The target is a helix-turn-helix domain, similar to those of IS30 transposases, from the bacterial order Eubacteriales. Such domains typically bind DNA.

Target sequence: MENKEKKTKHTRLKYADRIEIQRLIEEGCTKTEIAEKIGVHFSTIYREIIRGGTPYSADEAQRRLTGE

The site combines helix residues, among them Ile25, Glu26, Glu27, Lys31, Glu33 and Ile49, with loop residues Gly28 to Thr30 and Gly53 to Ser57. It therefore offers acidic groups, exposed backbone and some nonpolar surface.

The binder is a nanobody, numbered sequentially, which meets the site with its three variable loops, CDR1 to CDR3.

Starting binder, the first reference: QVQLVESGGGLVQAGGSLRLSCAASGYGFDRYTMGWFRQAPGKEREGVAAMNARGTRTLYADSVKGRFTISRDKGKNTVYLQMDSLKPEDTATYYCAAAVVLENFKGFDQWGQGTQVTVSS

In silico complex, binder last:
Amino acid sequence: MENKEKKTKHTRLKYADRIEIQRLIEEGCTKTEIAEKIGVHFSTIYREIIRGGTPYSADEAQRRLTGE
Amino acid sequence: QVQLVESGGGLVQAGGSLRLSCAASGYGFDRYTMGWFRQAPGKEREGVAAMNARGTRTLYADSVKGRFTISRDKGKNTVYLQMDSLKPEDTATYYCAAAVVLENFKGFDQWGQGTQVTVSS
Repeated sequence: MENKEKKTKHTRLKYADRIEIQRLIEEGCTKTEIAEKIGVHFSTIYREIIRGGTPYSADEAQRRLTGE
Repeated sequence: QVQLVESGGGLVQAGGSLRLSCAASGYGFDRYTMGWFRQAPGKEREGVAAMNARGTRTLYADSVKGRFTISRDKGKNTVYLQMDSLKPEDTATYYCAAAVVLENFKGFDQWGQGTQVTVSS
């Protein structure tokens, strides 16, 4: 019985992650690909893209977390 | 939010060519995934072509591969659809659309008003 493969390296996104998400979106990555590359669960990316608006903006996503 | 206005539609003979343009106004064009869709009378709207923000990945419907080319000019906030070897079956209203991510023809939620393309025999 070995350890299951660990996919998640972060429990929450930081601003640097949001900058990378923005870059990955612009390069044409799918939500699944972004989750894998960032190392978070798919649902985290799904919610994040909603938070970042249209178009996705790392700054907007960060601001919405701090400007309740 | 982006506002999208299509132009370049018209009447063309089978075998001919048209170039559609989609002018985007508003901020953030450089970060949008852009696409072209079409709807013929009595049919569902279908995806035709899409492109990521960087312009490095494209997606085409099988029915238009090799005949249609999507491109974008970031300096002019414009997306193009070059349509060659046109067939009567390409007759439709063509729409420009925007999405957050490139994920097939899904997630497009900002739409232009459409431009008519009619291909005669």

Nothing here was measured in a laboratory: the structures are predicted, and each effect is called from how a structure prediction model scores the interface.

## Arg31 and Leu102

Q: Is the p.Arg31Leu + p.Leu102Thr mutant, changed in CDR1 and CDR3, predicted to be worse at binding the target than the reference?

A: Yes, much worse, so the reference stands. Its Arg31 lies against the target's Glu26 and Pro55 and hydrogen-bonds to the backbone of Tyr56, while Leu102 lightly touches Gly28, Cys29 and Thr30. The mutant gets no reliable placement. Leu31 cannot replace arginine's charge or hydrogen bonding, a likely but unproven cause, since two mutations came together.

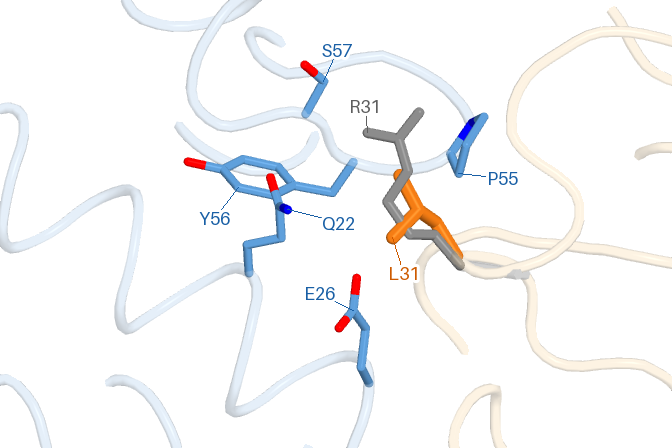
p.Arg31Leu, laid onto the reference's pose, near target residues Glu26, Pro55 and Tyr56, with the old side chain gray, the new one orange and the target blue. Dashes in these pictures mark polar contacts in a single prediction; the text follows the consensus of the predictions, so the two can differ.

## Leu102 alone

Q: With respect to the target, is the p.Leu102Gly mutant of CDR3 predicted to bind more tightly than the reference?

A: No; predicted binding is far weaker, and the mutation is dropped. Leu102 only grazes the target's Gly28, Cys29 and Thr30, and the model cannot settle where the mutant sits. Glycine has no side chain to fill that space, but such light contacts do not fully explain so large a loss.

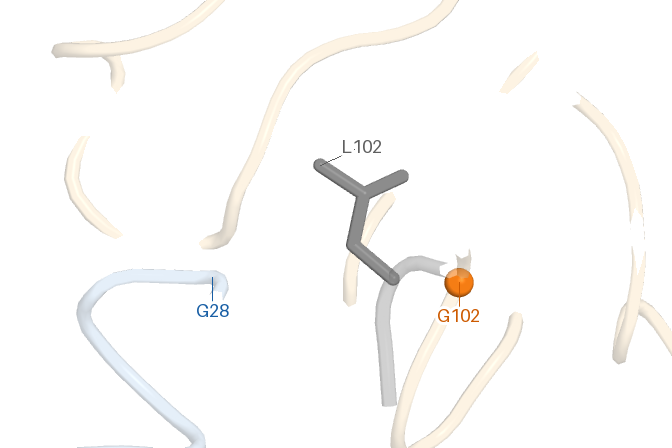
p.Leu102Gly beside the target's Gly28.

## Arg31 and Glu103

Q: Tell me whether p.Arg31Met + p.Glu103Tyr, in CDR1 and CDR3, is predicted to leave the binder binding the target better or worse than the reference.

A: Much worse, and the reference is kept. Besides the Arg31 contacts already described, it has Glu103 resting on the target's Thr30, forming a salt bridge with Lys31 and hydrogen-bonding to that residue's backbone. No dependable pose emerges for the mutant. Both mutations remove a charge, which may be the problem, but their shares cannot be separated.

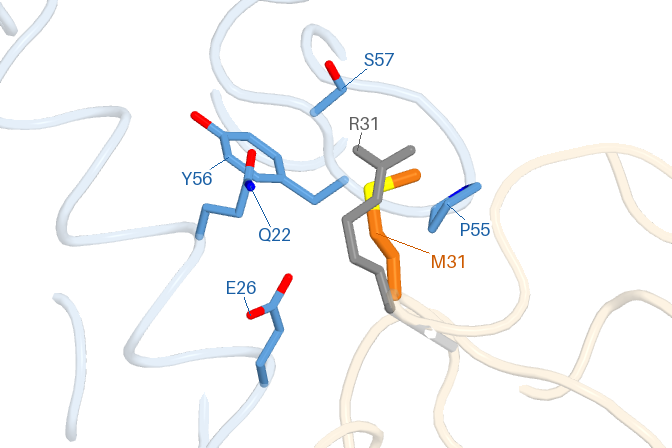
p.Arg31Met, laid onto the reference's pose, near target residues Glu26, Pro55 and Tyr56.

## Val100 and Gln110

Q: Is the p.Val100Lys + p.Gln110Arg mutant, with both changes in CDR3, predicted to be worse at binding the target than the reference?

A: Yes, it is worse, and neither mutation is kept. Val100 packs against the target's Ile49, Thr54 and Tyr56. Lys100 keeps the first two, loses Tyr56 and hydrogen-bonds to the backbone of Ile49. Arg110 loses Gln110's faint touch on Thr54, while the binder's Val101 gains Ile49. A charged lysine probably suits this partly nonpolar patch less well than valine.

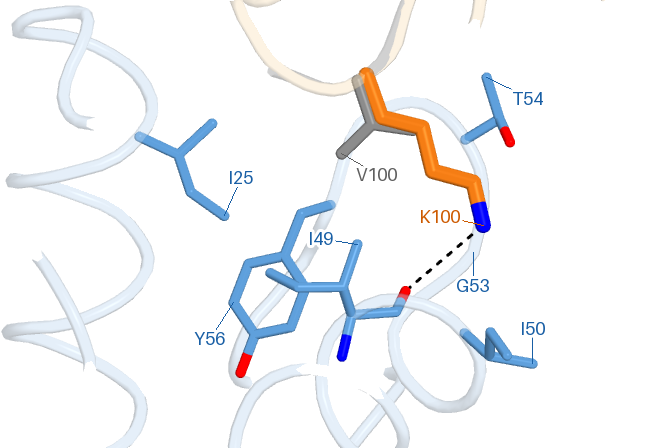
p.Val100Lys near target residues Ile49, Thr54 and Tyr56.

## Leu102 and Asp109

Q: With respect to the target, is the p.Leu102Val + p.Asp109Ser mutant of CDR3 predicted to bind more tightly than the reference?

A: No; binding is expected to be much weaker, and the reference does not change. Leu102 lightly meets the target's Gly28, Cys29 and Thr30, and Asp109 brushes Thr54. The mutant's own contacts cannot be read with confidence. Valine is smaller than leucine and serine lacks aspartate's charge, but the old contacts are too slight to explain the drop.

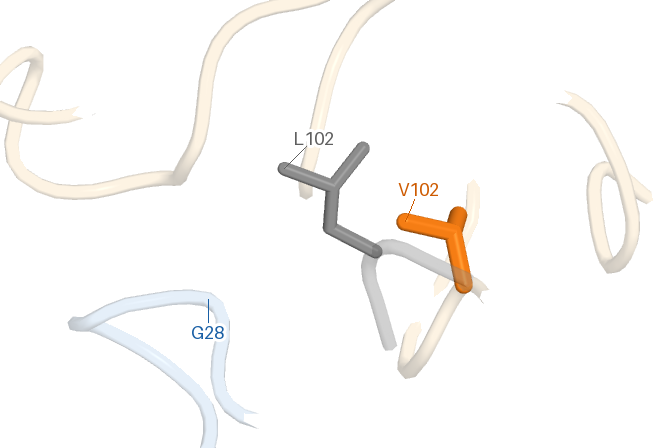
p.Leu102Val beside the target's Gly28.

## Thr56 and Val100

Q: Tell me whether p.Thr56Lys + p.Val100Phe, in CDR2 and CDR3, is predicted to leave the binder binding the target better or worse than the reference.

A: Much worse, so both mutations are discarded. Thr56 merely skims the target's Glu27, whereas Val100 packs on Ile49, Thr54 and Tyr56. The model finds no convincing arrangement for the pair. Phenylalanine may be too bulky for valine's place, though Lys56 could also contribute.

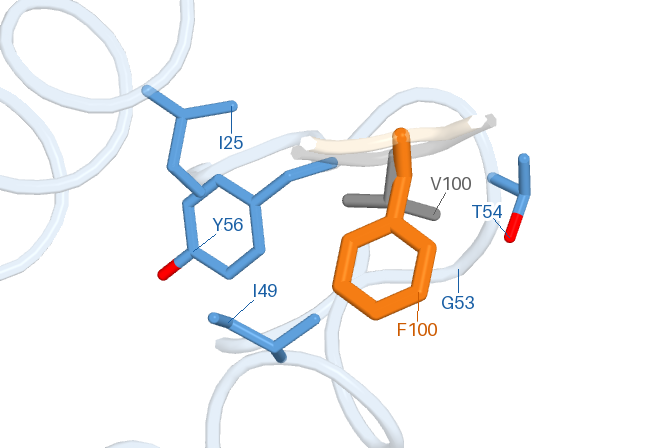
p.Val100Phe near target residues Ile49, Thr54 and Tyr56.

## Asn52 and Glu103

Q: Is the p.Asn52Thr + p.Glu103Asn mutant, changed in CDR2 and CDR3, predicted to be worse at binding the target than the reference?

A: Yes, far worse, and the reference remains. Asn52 hydrogen-bonds to the backbone of the target's Glu26 and Glu27 and packs on Glu27 and Gly28. Glu103 pairs with Lys31. The mutant's placement is too uncertain to show what survives. Asn103 has no charge to offer Lys31, one plausible reason, but Thr52 may matter as well.

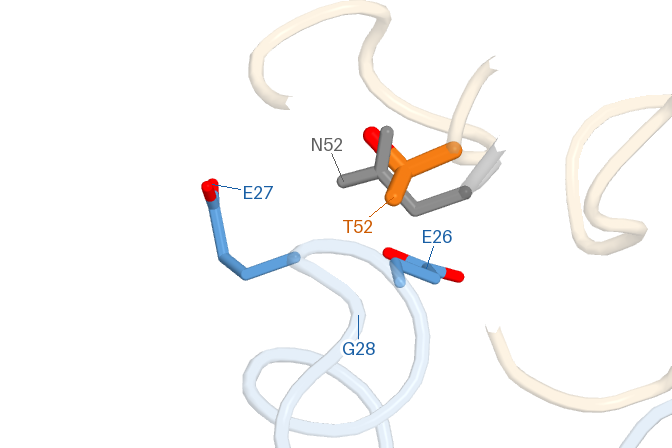
p.Asn52Thr near target residues Glu26, Glu27 and Gly28.

## Arg54 and Val100

Q: With respect to the target, is the p.Arg54Asp + p.Val100Tyr mutant, altered in CDR2 and CDR3, predicted to bind more tightly than the reference?

A: No; predicted binding is far weaker, and nothing carries over. Arg54 forms salt bridges with the target's Glu26 and Glu27, packs on both, and shares a backbone-to-backbone hydrogen bond with Glu26. Asp54 would put negative charge beside negative charge, a likely source of repulsion. Tyr100 is also much larger than valine, and with no trustworthy pose the two effects stay tangled.

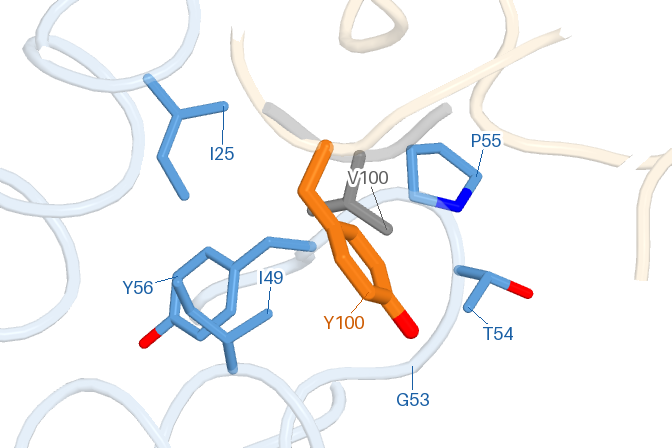
p.Val100Tyr near target residues Ile49, Thr54 and Tyr56.

## Asn52 and Glu103 again

Q: Tell me whether p.Asn52Tyr + p.Glu103Gln, in CDR2 and CDR3, is predicted to leave the binder binding the target better or worse than the reference.

A: Much worse, and the reference holds. At stake are Asn52's hydrogen bonds to the backbone of the target's Glu26 and Glu27, and Glu103's salt bridge with Lys31. The model does not place the mutant reliably. Gln103 is close to glutamate in size but uncharged, so the lost charge may count; the bulk of Tyr52 may too.

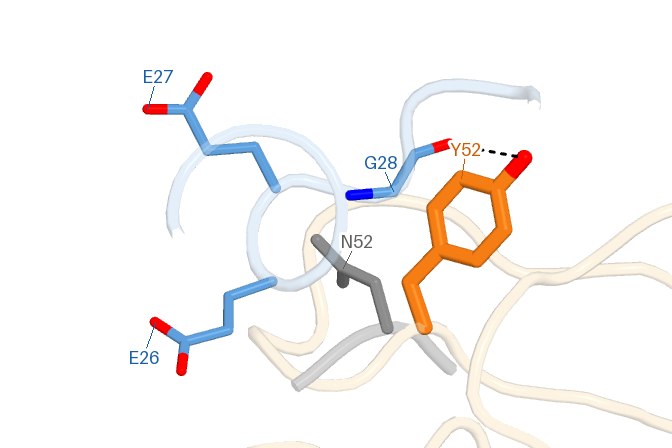
p.Asn52Tyr near target residues Glu26, Glu27 and Gly28.

## Leu102 and Asp109 again

Q: Is the p.Leu102Phe + p.Asp109Met mutant of CDR3 predicted to be worse at binding the target than the reference?

A: No, it is better, so both mutations are carried forward. Phe102 now packs on the target's Gly28, where Leu102 made only light contact, while Met109 touches Thr54 as faintly as Asp109 did. Nearby, Val101 gains Thr30 and Ile49, Glu103 packs on Lys31, and Val100 loses Ile49. The larger phenylalanine probably fills the space better, though Met109's part is not isolated.

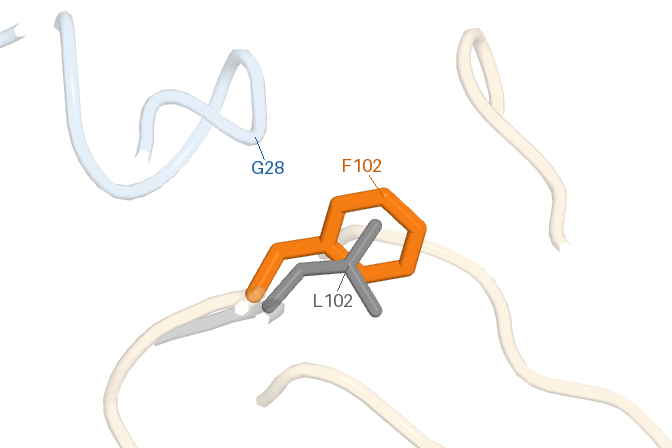
p.Leu102Phe beside the target's Gly28.

## Gly28 and Arg57

Q: With respect to the target, is the p.Gly28Leu + p.Arg57Tyr mutant, altered in CDR1 and CDR2, predicted to bind more tightly than the new reference?

A: No; binding is predicted to be far weaker, and the reference stays. The binder's Gly28 only brushes the target's Pro55. Arg57 does more: it packs on the target's own Gly28, hydrogen-bonds to its backbone and forms a salt bridge with Glu33. No firm pose is available for the mutant. Tyr57 cannot supply the positive charge, which probably hurts, though Leu28 may share the blame.

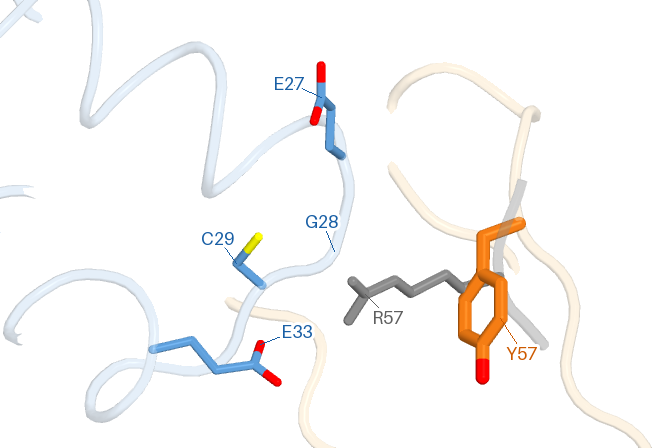
p.Arg57Tyr near target residues Gly28 and Glu33.

## Phe102 and Asn104

Q: Tell me whether p.Phe102Leu + p.Asn104Gly, both in CDR3, is predicted to leave the binder binding the target better or worse than the reference.

A: Neither; predicted binding looks about equal, and the reference keeps Phe102 and Asn104. Leu102 still packs on the target's Gly28, and residue 104 has no lasting contact before or after. Leucine and phenylalanine are both sizeable and nonpolar, which may be why either serves here.

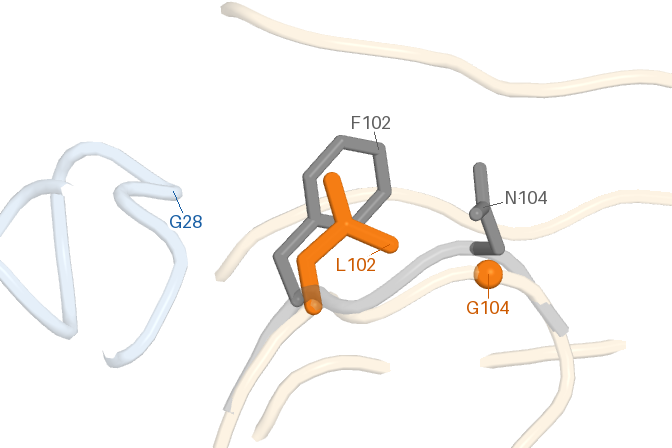
p.Phe102Leu + p.Asn104Gly near the target's Gly28.

## Gly28 and Arg54

Q: Is the p.Gly28Thr + p.Arg54Tyr mutant, changed in CDR1 and CDR2, predicted to be worse at binding the target than the reference?

A: Yes, much worse, and both mutations are set aside. The binder's Gly28 hardly meets the target's Pro55, but Arg54 packs on Glu26 and Glu27, with a salt bridge to Glu27 and a backbone-to-backbone hydrogen bond to Glu26. The mutant's position remains unresolved. Tyrosine's bulk and lack of positive charge may both count against it, but Thr28 is not ruled out.

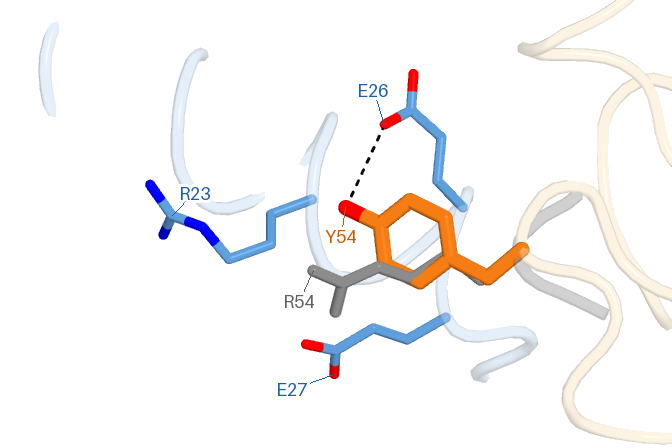
p.Arg54Tyr near target residues Glu26 and Glu27.

## Asn104 and Met109

Q: With respect to the target, is the p.Asn104Gly + p.Met109Glu mutant of CDR3 predicted to bind more tightly than the reference?

A: Yes, it is predicted to bind more tightly, and both mutations join the reference. Yet Gly104, like Asn104, has no lasting contact with the target, and Glu109 gives up Met109's faint touch on Thr54. The contacts do not explain the gain, nor do they show which mutation brings it.

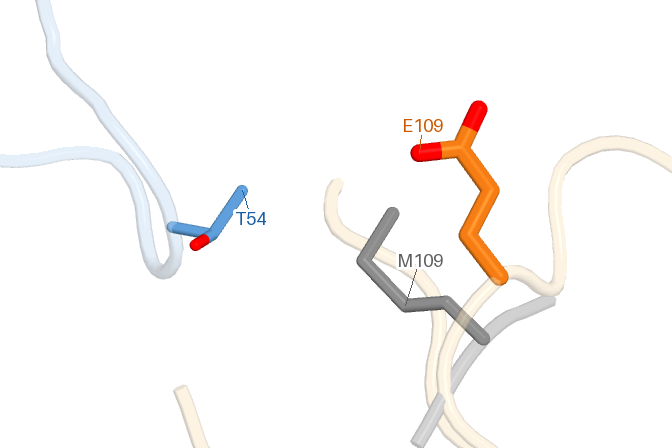
p.Met109Glu near the target's Thr54.

## Val100 and Phe102

Q: Tell me whether p.Val100Thr + p.Phe102Leu, both in CDR3, is predicted to leave the binder binding the target better or worse than the reference.

A: Much worse, so the reference is unchanged. Val100 packs on the target's Thr54 and Tyr56. Thr100 keeps Tyr56, adds Ile25 and Ile49, and hydrogen-bonds to Thr54. Meanwhile Leu102 only skims Gly28, Cys29 and Thr30, and Glu103 loses its hydrogen bond to the backbone of Lys31. The more polar threonine may suit this patch poorly, despite its added contacts.

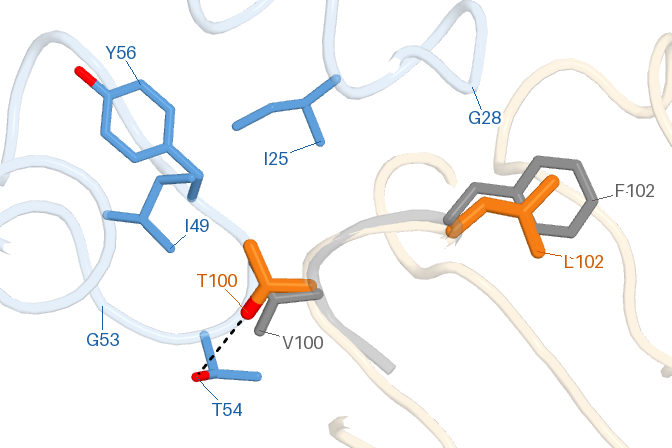
p.Val100Thr + p.Phe102Leu near target residues Gly28, Ile49, Thr54 and Tyr56.

## Tyr32

Q: Is the p.Tyr32Leu mutant of CDR1 predicted to be worse at binding the target than the reference?

A: No, it is better, and Leu32 enters the reference. Tyr32 packs on the target's Thr54 and Pro55 and hydrogen-bonds to the backbone of Thr54. Leu32 keeps only Pro55, while the binder's Val100 gains packing on Ile49. A nonpolar leucine suits proline, and the gain at Val100 may outweigh the lost hydrogen bond.

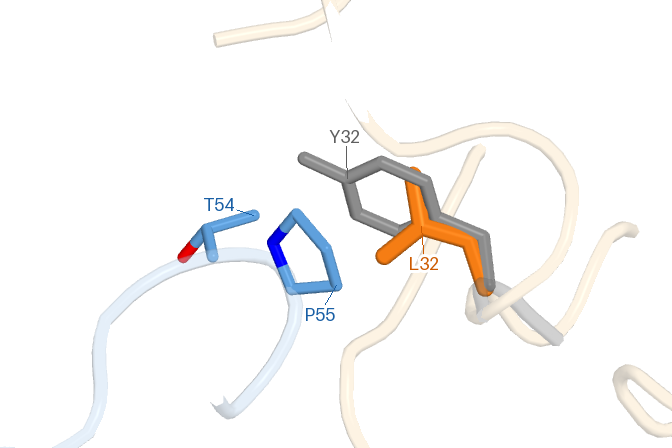
p.Tyr32Leu near target residues Thr54 and Pro55.

## Arg54 alone

Q: With respect to the target, is the p.Arg54Thr mutant of CDR2 predicted to bind more tightly than the reference?

A: No, predicted binding is essentially unchanged, and the reference retains Arg54. Thr54 loses the salt bridges with the target's Glu26 and Glu27 but still packs on both and keeps the backbone-to-backbone hydrogen bond with Glu26. Its side chain also hydrogen-bonds to Glu26's backbone, and the binder's Thr56 gains a hydrogen bond to Glu27. These additions may offset the lost charge pairing.

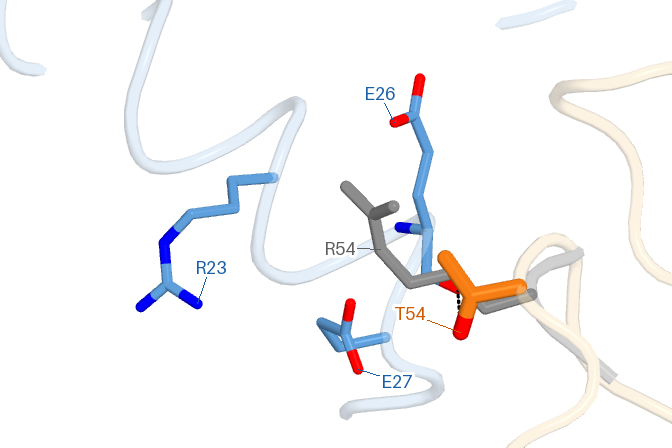
p.Arg54Thr near target residues Glu26 and Glu27.

## Tyr27 and Asn52

Q: Tell me whether p.Tyr27Phe + p.Asn52Phe, in CDR1 and CDR2, is predicted to leave the binder binding the target better or worse than the reference.

A: Much worse, and neither mutation is adopted. Tyr27 barely reaches the target's Pro55, whereas Asn52 hydrogen-bonds to the backbone of Glu26 and Glu27 and packs on Glu27 and Gly28. The model offers no secure pose. Phe52 cannot make side-chain hydrogen bonds, the likelier cause, though Phe27 is untested alone.

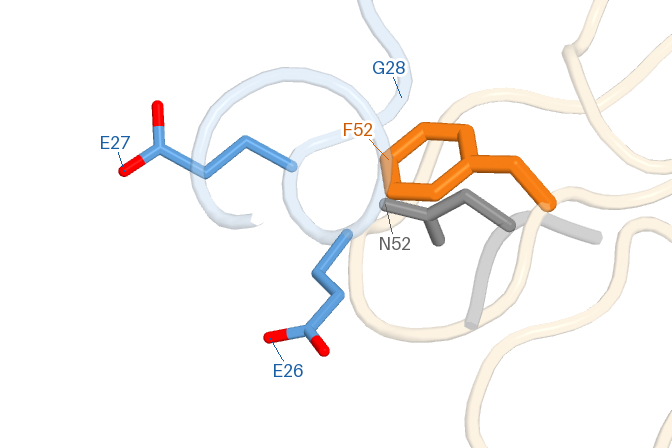
p.Asn52Phe near target residues Glu26, Glu27 and Gly28.

## Phe102 and Lys106

Q: Is the p.Phe102Leu + p.Lys106Glu mutant of CDR3 predicted to be worse at binding the target than the reference?

A: No, it is equivalent by prediction, and the reference stays as it is. Leu102 packs on the target's Gly28 as Phe102 does, and neither Lys106 nor Glu106 holds a lasting contact. Reversing the charge at 106 probably matters little because the target is not engaged there.

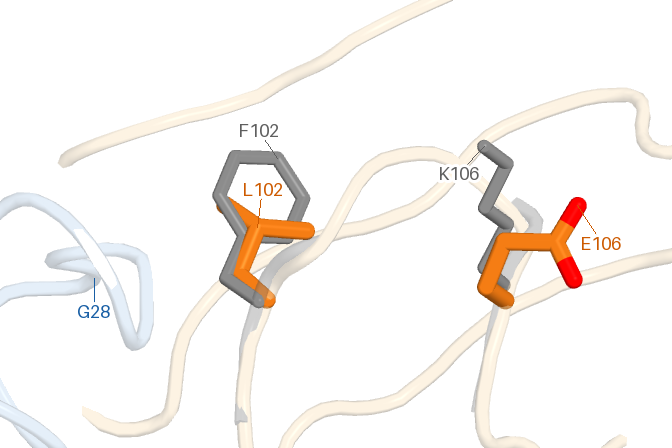
p.Phe102Leu + p.Lys106Glu near the target's Gly28.

## The best design

The last reference is the overall best. It differs from the starting binder by p.Tyr32Leu + p.Leu102Phe + p.Asn104Gly + p.Asp109Glu, and is predicted to bind far better.

Final binder: QVQLVESGGGLVQAGGSLRLSCAASGYGFDRLTMGWFRQAPGKEREGVAAMNARGTRTLYADSVKGRFTISRDKGKNTVYLQMDSLKPEDTATYYCAAAVVFEGFKGFEQWGQGTQVTVSS

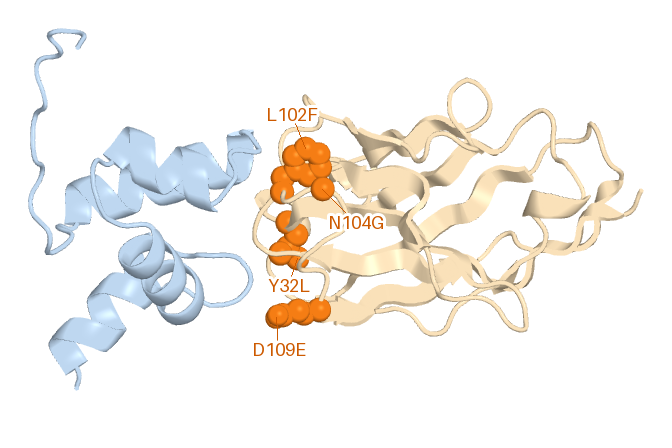
The whole final complex, with the target pale blue, the binder pale orange and the side chains that differ from the start shown as orange spheres.

## What this target wants

The predictions favor a binder that answers the target's charges. Arg57 faces Glu33, Glu103 faces Lys31, and Arg31 sits by Glu26; every mutant that replaces one of them fares far worse, though always alongside a second mutation. Arg54 is more forgiving: threonine serves about equally well, while aspartate and tyrosine appear only in much weaker pairs.

At position 52, the predictions favor asparagine, which hydrogen-bonds to the backbone of Glu26 and Glu27. Threonine, tyrosine and phenylalanine all appear in far weaker mutants, again never alone.

Around Ile49, Thr54 and Tyr56, a small nonpolar valine at position 100 is favored. Lysine, phenylalanine, tyrosine and threonine all accompany losses. Beside Pro55, leucine at position 32 improves on tyrosine, one of the few effects isolated here.

Against Gly28, position 102 wants a sizeable nonpolar side chain, leucine or phenylalanine. Glycine alone is very costly, and valine and threonine occur only in poor pairs. The benefit linked to Gly104 and Glu109 remains unexplained by contacts, so it is better treated as an observation than a rule.